Side-chain changes in a minibinder against an archaeal L7Ae-family protein

A phenylalanine, set in a loop between two glutamates, is the only aromatic residue at the site considered here. The rest of the site includes aliphatic side chains and many charged ones, spread over helix, strands and loops. The target is an archaeal ribosomal protein L7Ae/L30e/S12e/Gadd45 domain-containing protein, of which the sequence may cover only one domain.

Target sequence: MTLKDLVEAKKANKISYGINVVLKLAKKKKLGKNSRVFVCRDTREETLKELETAGVEFEVLKNKKDISRELELDFDSEVFLIN

The binder is a helical miniprotein of 94 residues, for which no reliable placement on the target is predicted at the outset.

Starting sequence: QQRFTWRTILIMMSSFQDMLESAGLPKPEKKKLKKRARPLFRSFRRAIRAVQRAESSRRKGRKRREEALYIDYQFYQFILRIYEIFRELKRRAQ

A model of the two together, with the target as the first chain:
Amino acid sequence: MTLKDLVEAKKANKISYGINVVLKLAKKKKLGKNSRVFVCRDTREETLKELETAGVEFEVLKNKKDISRELELDFDSEVFLIN
Amino acid sequence: QQRFTWRTILIMMSSFQDMLESAGLPKPEKKKLKKRARPLFRSFRRAIRAVQRAESSRRKGRKRREEALYIDYQFYQFILRIYEIFRELKRRAQ
């Protein structure tokens, strides 16, 4: 289910990548009730600490490489946003 | 005493999501169980953050031993509560 939502969001061009966009929106209090943040199961500890310090709730995905394969990305990302 | 990391939390959250999906529950019931589990995961993450913060500042001490025991207690409560939810999921899948 969670991966399906990411695939649909990518098709709709509603997906953003990386922790910086999430932290920027969290700082501005623009992570609304409809925003969903996801992290990969193999996300680095430092990345998680930053999210927790910012008070960001998140859902957990599979490993980075599995997610890149499923989304057909040319890169890996630890953090995803559907806004 | 058991030490828990951020990787431990991610694995448990991922496992919870997998079990939730495999139970075959309607979407509203899945949402309800996710909402019940969310504060448990949040409390555990806060506890891990508190231990890591304390280790970063001083490393050791008897006061830190008491905090570690509190963390172990929180993890034990988390396991019991999550296990209850997992049992509920198995029962509903019957």
């Amino acid at each position: 289910m969670t991966l399906k939502d990411l695939v649909e969001a990518k098709k709709a061009n509603k997906i953003s990548y990386g922790i910086n966009v999430v932290l920027k929106l969290a700082k501005k209090k623009k992570l609304g009730k409809n925003s969903r943040v996801f992290v990969c199961r193999d996300t680095r500890e430092e990345t998680l600490k930053e999210l927790e310090t910012a008070g960001v709730e998140f859902e957990v995905l599979k490993n980075k490489k599995d997610i890149s394969r499923e989304l057909e990305l040319d890169f890996d990302s630890e953090v995803f946003l559907i806004n | 005493q058991q030490r828990f990391t951020w990787r431990t939390i991610l694995i448990m959250m991922s496992s919870f999501q997998d079990m939730l999906e495999s139970a075959g529950l309607p979407k509203p019931e899945k949402k309800k169980l996710k909402k019940r589990a969310r504060p448990l995961f949040r409390s555990f993450r806060r506890a891990i953050r508190a231990v890591q913060r304390a280790e970063s500042s001083r490393r050791k001490g008897r006061k830190r031993r008491e905090e570690a025991l509190y963390i172990d207690y929180q993890f034990y409560q988390f396991i019991l509560r999550i296990y209850e939810i997992f049992r509920e999921l198995k029962r509903r899948a019957q």

All structures and changes in binding described below are computational estimates, which experiments would have to confirm. Each mutant is made from, and compared with, the working design, meaning the best design up to that point.

1. With lysine in place of Arg42 and aspartate in place of Gln52, both in the binder's second helix, computed binding stays about the same. One mutation preserves a positive charge and the other adds a negative one. Neither design has a dependable position on the target, so there are no contacts to interpret, and the starting sequence remains the working design.

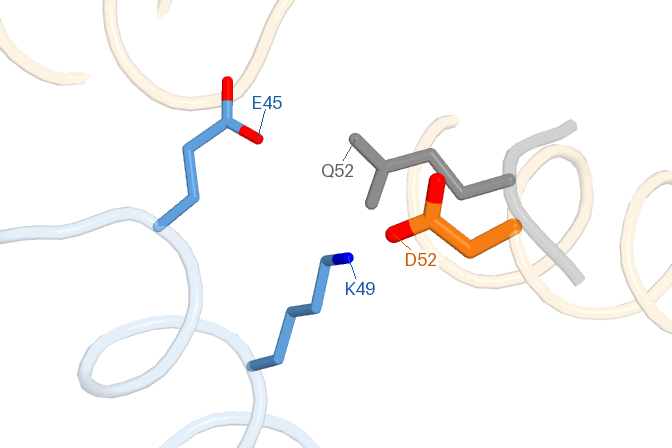
Aspartate in place of binder Gln52, with target Glu45 and Lys49; in the close-ups, the old side chain is gray, the new one orange and target residues blue. In every panel, a dashed line is a polar contact in that particular model; the text counts only contacts that most of the models share.

2. A mutant with arginine in place of Trp6, alanine in place of Arg45 and threonine in place of Gln52 is predicted to bind worse. It gives up a large aromatic group in the first helix and a long cationic side chain in the second. With its placement still uncertain, the loss cannot be traced to any contact, and the mutations are dropped.

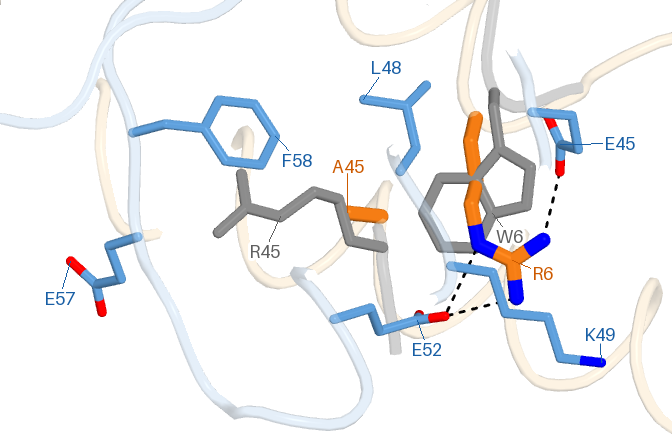
Arginine in place of binder Trp6 and alanine in place of Arg45, with target Glu45, Leu48, Lys49, Glu52, Glu57 and Phe58.

3. Computed binding goes down with tyrosine in place of Arg38 and glutamine in place of Arg42. Removing two positive charges from the second helix may weaken attraction to the target's glutamates, although no trustworthy model of the complex supports this inference. Both arginines stay.

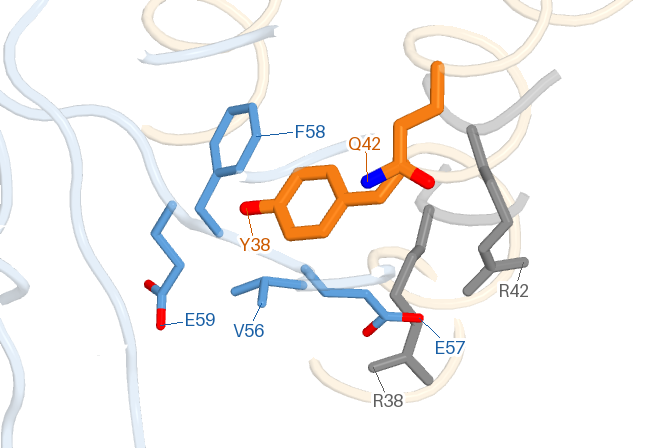
Tyrosine in place of binder Arg38 and glutamine in place of Arg42, with target Val56, Glu57, Phe58 and Glu59.

4. With aspartate in place of Gln52 and leucine in place of Ile71, computed binding goes up. The binder now takes a well-defined position, in which its Asp52 forms a salt bridge with target Lys49. Leu71, in the third helix, makes no persistent contact with the target. The charge pair is a plausible contributor, but the same aspartate brings no gain alongside Lys42 in mutant 1, and neither mutation is tested alone. Both enter the working design.

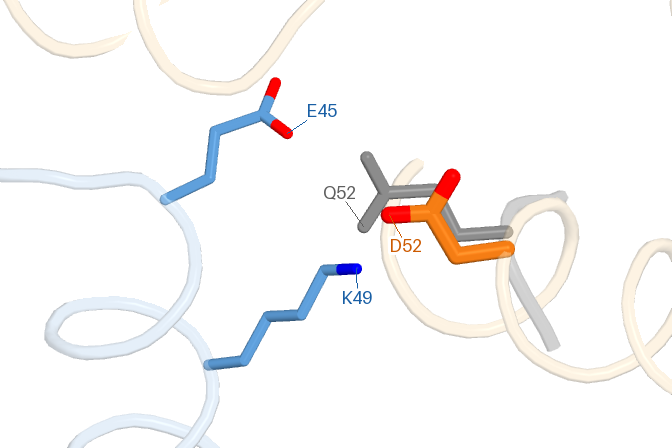
Aspartate in place of binder Gln52, with target Glu45 and Lys49.

5. Tyrosine in place of both Ile11 and Gln17, in the first helix, leaves computed binding essentially unchanged. Tyr11 rests against target Arg41, which the isoleucine only grazes, while Tyr17 exchanges a hydrogen bond to target Thr2 for packing against target Glu59. Binder Ser14 gains a hydrogen bond to the backbone of target Leu61, and binder Arg49 loses its packing against target Glu52. The gains and losses may cancel, and neither tyrosine is kept.

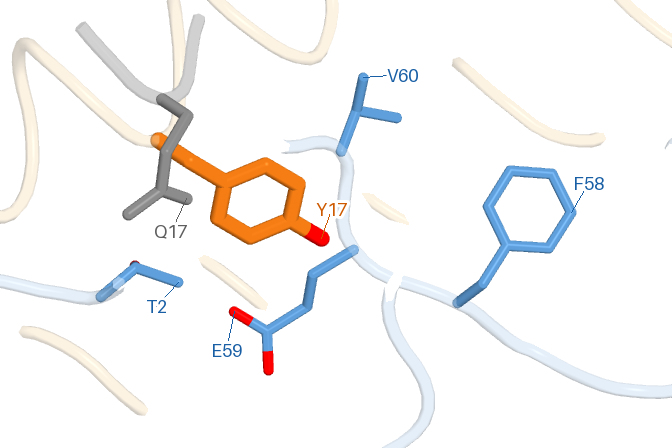
Tyrosine in place of binder Gln17, with target Thr2, Phe58, Glu59 and Val60.

6. The mutant with valine in place of Leu10 is predicted to bind better. At this first-helix position, leucine touches target Leu48 and Val60, whereas the smaller valine also meets target Arg41 and Phe58. A shorter side chain probably lets the helix settle closer to this largely hydrophobic patch. Consistent with that, the backbone of binder Trp6 gains a hydrogen bond to target Glu45, and binder Arg7 reaches target Asp42 and the backbone of target Arg41. Binder Gln17 loses its bond to target Thr2, and binder Arg45 its contacts with target Glu57 and Phe58. Val10 is carried forward.

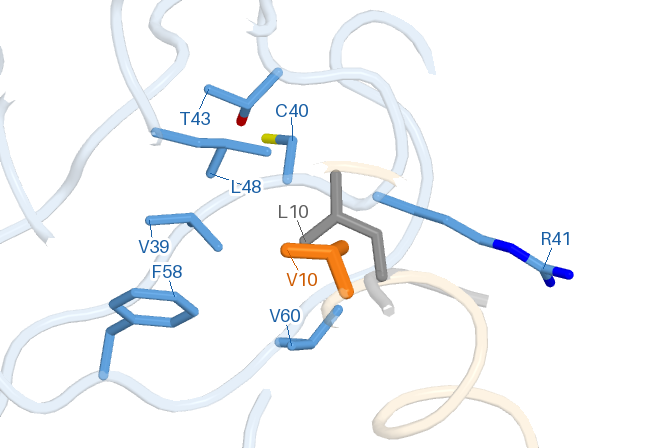
Valine in place of binder Leu10, with target residues including Arg41, Leu48, Phe58 and Val60.

7. With asparagine in place of Gln1, methionine in place of Lys30 and alanine in place of Arg81, computed binding goes up. The mutated residues explain little: Met30, in the second helix, only brushes target Met1, while positions 1 and 81 make no lasting contact before or after. Elsewhere, binder Arg45 and Arg49 come to lie against target Phe58 and Glu52, respectively, and binder Arg7 loses its bond to the backbone of target Arg41. All three mutations are retained, with their separate contributions unknown.

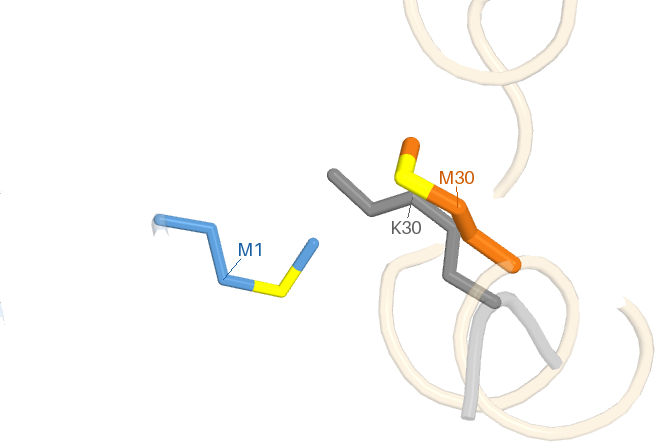
Methionine in place of binder Lys30, with target Met1 and the old binder superimposed on the new pose.

8. With phenylalanine in place of Lys34, in the second helix, the binder is predicted to bind worse. The lysine makes only marginal contact with target Met1, and the phenylalanine finds no steady partner. So small a difference hardly explains the result, though leaving an aromatic ring exposed could be unfavorable. Lys34 stays.

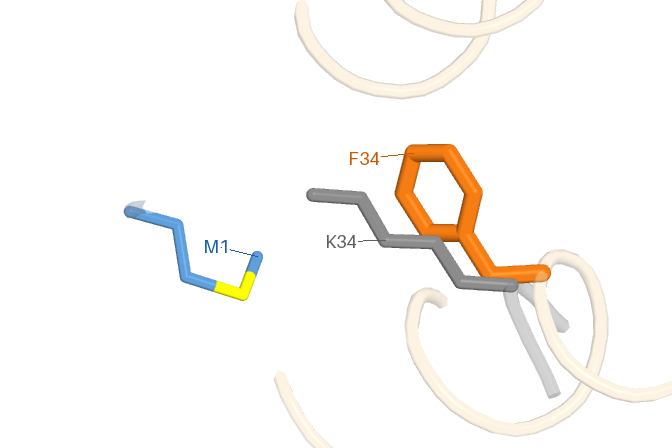
Phenylalanine in place of binder Lys34, with target Met1.

9. Computed binding goes down sharply with arginine in place of Ile11 and proline in place of Glu21. Neither original residue has much contact with the target, yet the mutant can no longer be placed reliably. Proline lacks the amide hydrogen used in helical hydrogen bonding and may distort the first helix, while Arg11 would bring a positive charge close to target Arg41. Either could be responsible, and both are discarded.

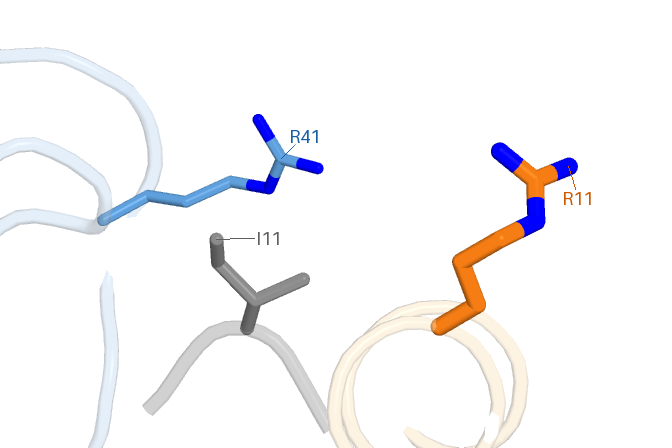
Arginine in place of binder Ile11, with target Arg41 and the mutant superimposed on the earlier design's pose.

10. A mutant with tryptophan in place of Arg49 is predicted to bind far worse. From the second helix, the arginine lies against target Glu52 and forms a salt bridge with it, whereas the tryptophan merely grazes target Thr53. The first helix is affected too: despite new hydrogen bonds from binder Arg7 and Gln17, its backbone bonds to target Glu45 disappear, as does the contact of Val10 with target Phe58. A flexible, cationic side chain appears to suit this acidic spot better than a rigid ring, and Arg49 is retained.

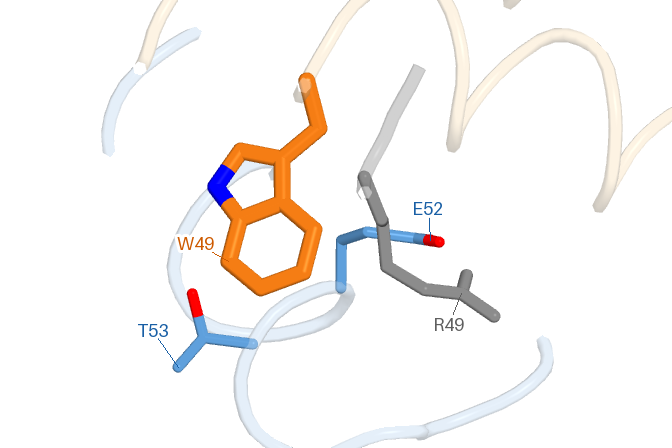
Tryptophan in place of binder Arg49, with target Glu52 and Thr53.

11. With tyrosine in place of Trp6 and glutamine in place of Met13, computed binding goes up. Like the tryptophan, Tyr6 lies across target Glu45, Leu48, Lys49 and Glu52 and bonds to Glu45 through its own backbone. Gln13 keeps the methionine's contact with target Val60 but not with Phe58. Binder Ile11 and Ser15 now engage target Arg41, while binder Arg49 loses its salt bridge to target Glu52. The first helix may be seated more favorably, although neither mutation can be credited alone. Both join the working design.

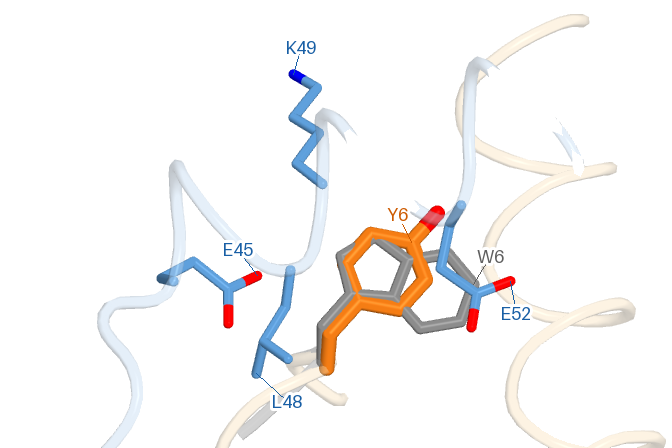
Tyrosine in place of binder Trp6, with target Glu45, Leu48, Lys49 and Glu52.

12. Aspartate in place of Glu21, tyrosine in place of Arg45 and tryptophan in place of Arg49 give a mutant predicted to bind far worse. Asp21 loses a faint contact with target Lys62. Tyr45 still lies against target Phe58 but cannot reproduce the arginine's salt bridge to target Glu52. Trp49 contacts target Glu52 and Thr53, trading a hydrogen bond to the backbone of the former for one to the latter. Binder Ile11 and Ser15 also lose their hydrogen bonds to target Arg41. The rings seem not to compensate for the arginines, in agreement with mutant 10, and the working design is unchanged.

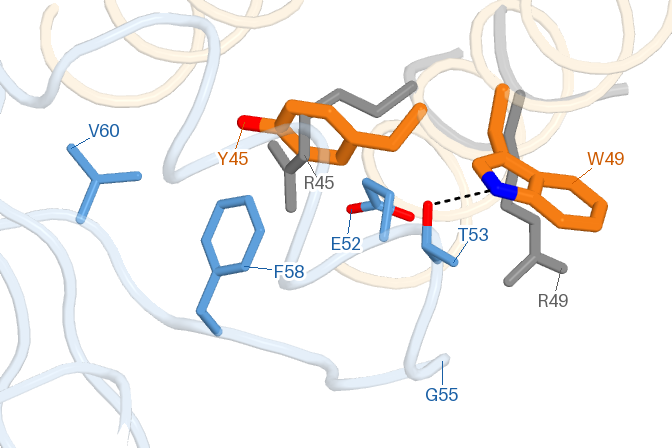
Tyrosine in place of binder Arg45 and tryptophan in place of Arg49, with target Glu52, Thr53, Gly55, Phe58 and Val60.

13. Computed binding goes down with leucine in place of Ser15, in the first helix. The serine forms a hydrogen bond with target Arg41, which a leucine side chain cannot do, and the leucine gains no stable contact in return. Binder Ile11 and Ser14 also lose contacts with that arginine, suggesting that the small polar residue helps hold it against the helix. Ser15 stays.

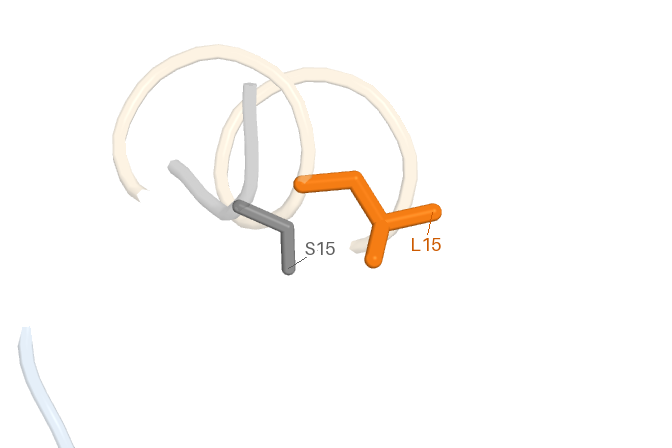
Leucine in place of binder Ser15, with the old binder superimposed on the new pose and no target residue near enough to draw.

14. With tyrosine in place of Arg7 and tryptophan in place of Ile11, computed binding goes down steeply. Tyr7 preserves the backbone hydrogen bond to target Glu45 and adds contact with target Leu48. Trp11, however, scarcely reaches target Arg41, losing the isoleucine's packing and backbone hydrogen bond. Binder Asp18 and Arg49 gain salt bridges, but binder Ser15 loses its bond to target Arg41, and binder Arg38 separates from target Glu59. Two rings on neighboring turns may be too bulky for this part of the interface, and neither is kept.

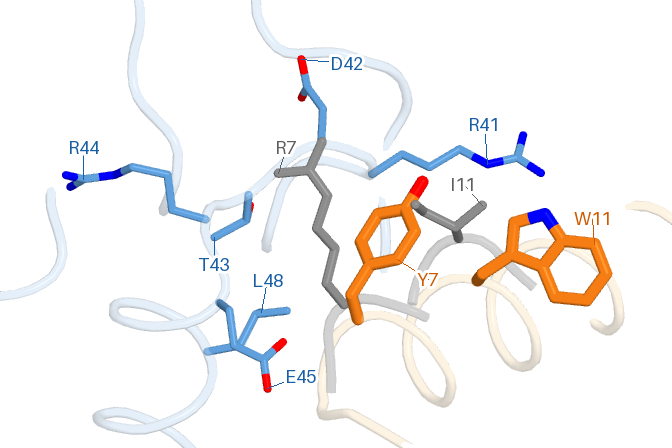
Tyrosine in place of binder Arg7 and tryptophan in place of Ile11, with target Arg41 through Glu45 and Leu48.

15. The mutant with serine in place of Arg7 is predicted to bind better. Both residues bond to target Glu45 through their own backbone, so the contacts do not account for the gain. One possibility is that a long, positive side chain is a burden near target Arg41 and Arg44. Ser7 enters the working design.

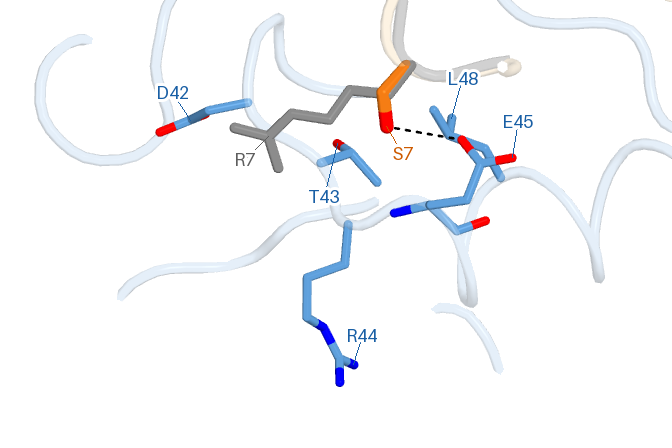
Serine in place of binder Arg7, with target Asp42, Thr43, Arg44, Glu45 and Leu48.

16. With lysine in place of Tyr6, alanine in place of Gln13 and isoleucine in place of Arg46, the binder is predicted to bind far worse. Its position on the target becomes uncertain. The mutations remove the ring that covers the target helix around Leu48, the side chain that meets target Val60, and an arginine in loose contact with target Glu52, Gly55 and Glu57. Loss of the ring is a reasonable suspect, as in mutant 2, but neither case isolates it. None of the three is adopted.

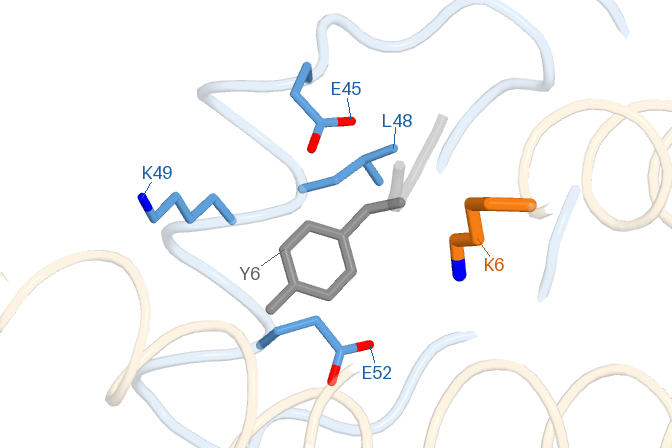
Lysine in place of binder Tyr6, with target Glu45, Leu48, Lys49 and Glu52 and the mutant superimposed on the earlier design's pose.

17. Valine in place of Ile11 leaves computed binding about level. Both β-branched side chains rest against target Arg41, so the isoleucine's extra carbon apparently matters little. The working design keeps Ile11.

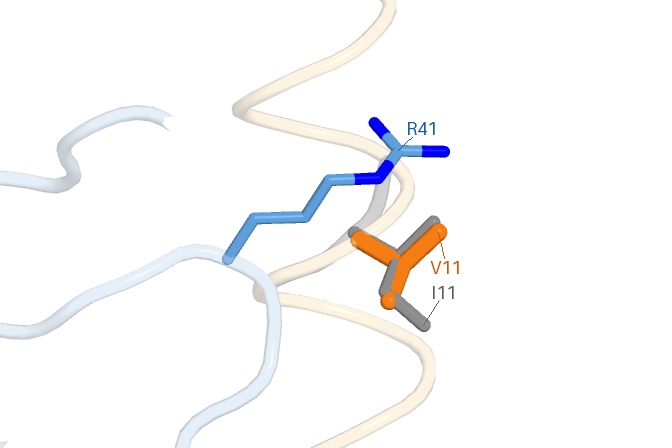
Valine in place of binder Ile11, with target Arg41.

The best design overall is mutant 15, which has a confidently modelled interface and is predicted to bind far better than the starting sequence. It carries Asn1, Tyr6, Ser7, Val10, Gln13, Met30, Asp52, Leu71 and Ala81.

Final sequence: NQRFTYSTIVIMQSSFQDMLESAGLPKPEMKKLKKRARPLFRSFRRAIRAVDRAESSRRKGRKRREEALYLDYQFYQFILAIYEIFRELKRRAQ

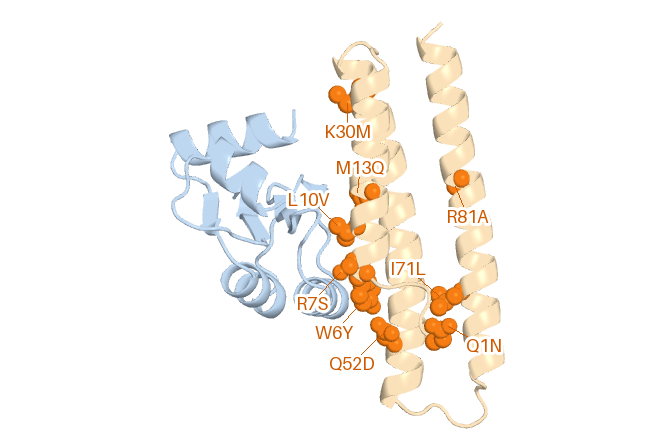
The whole final complex, with the target pale blue, the binder pale orange and the side chains that differ from the start as orange spheres.

The predictions favor a binder whose first helix presents one aromatic ring followed by mostly compact side chains. Tyr6 covers the target helix from Glu45 to Glu52, and the backbone at positions 6 and 7 bonds to target Glu45, with serine preferred to arginine at 7. Valine suits position 10 better than leucine, meeting target Arg41, Leu48, Phe58 and Val60. Target Arg41 is further held by isoleucine or valine at 11 and by serines at 14 and 15. Binder Gln13 and Gln17 contact target Val60, and binder Asp18 and Glu21 pair with target Lys62.

On the second helix, the predictions favor arginines facing the target's glutamates: Arg38 toward Glu59, Arg42 toward Glu57, and Arg45 and Arg49 toward Glu52. Of these, only Arg49 is tested alone, and the earlier salt bridge from binder Asp52 is not among the final contacts. Single mutations argue against tryptophan at 49, leucine at 15 and phenylalanine at 34. Combined mutations argue, less conclusively, against a positive residue at 6, large rings at both 7 and 11, arginine at 11 together with proline at 21, and neutral replacements for the arginines that face the target's acidic edge.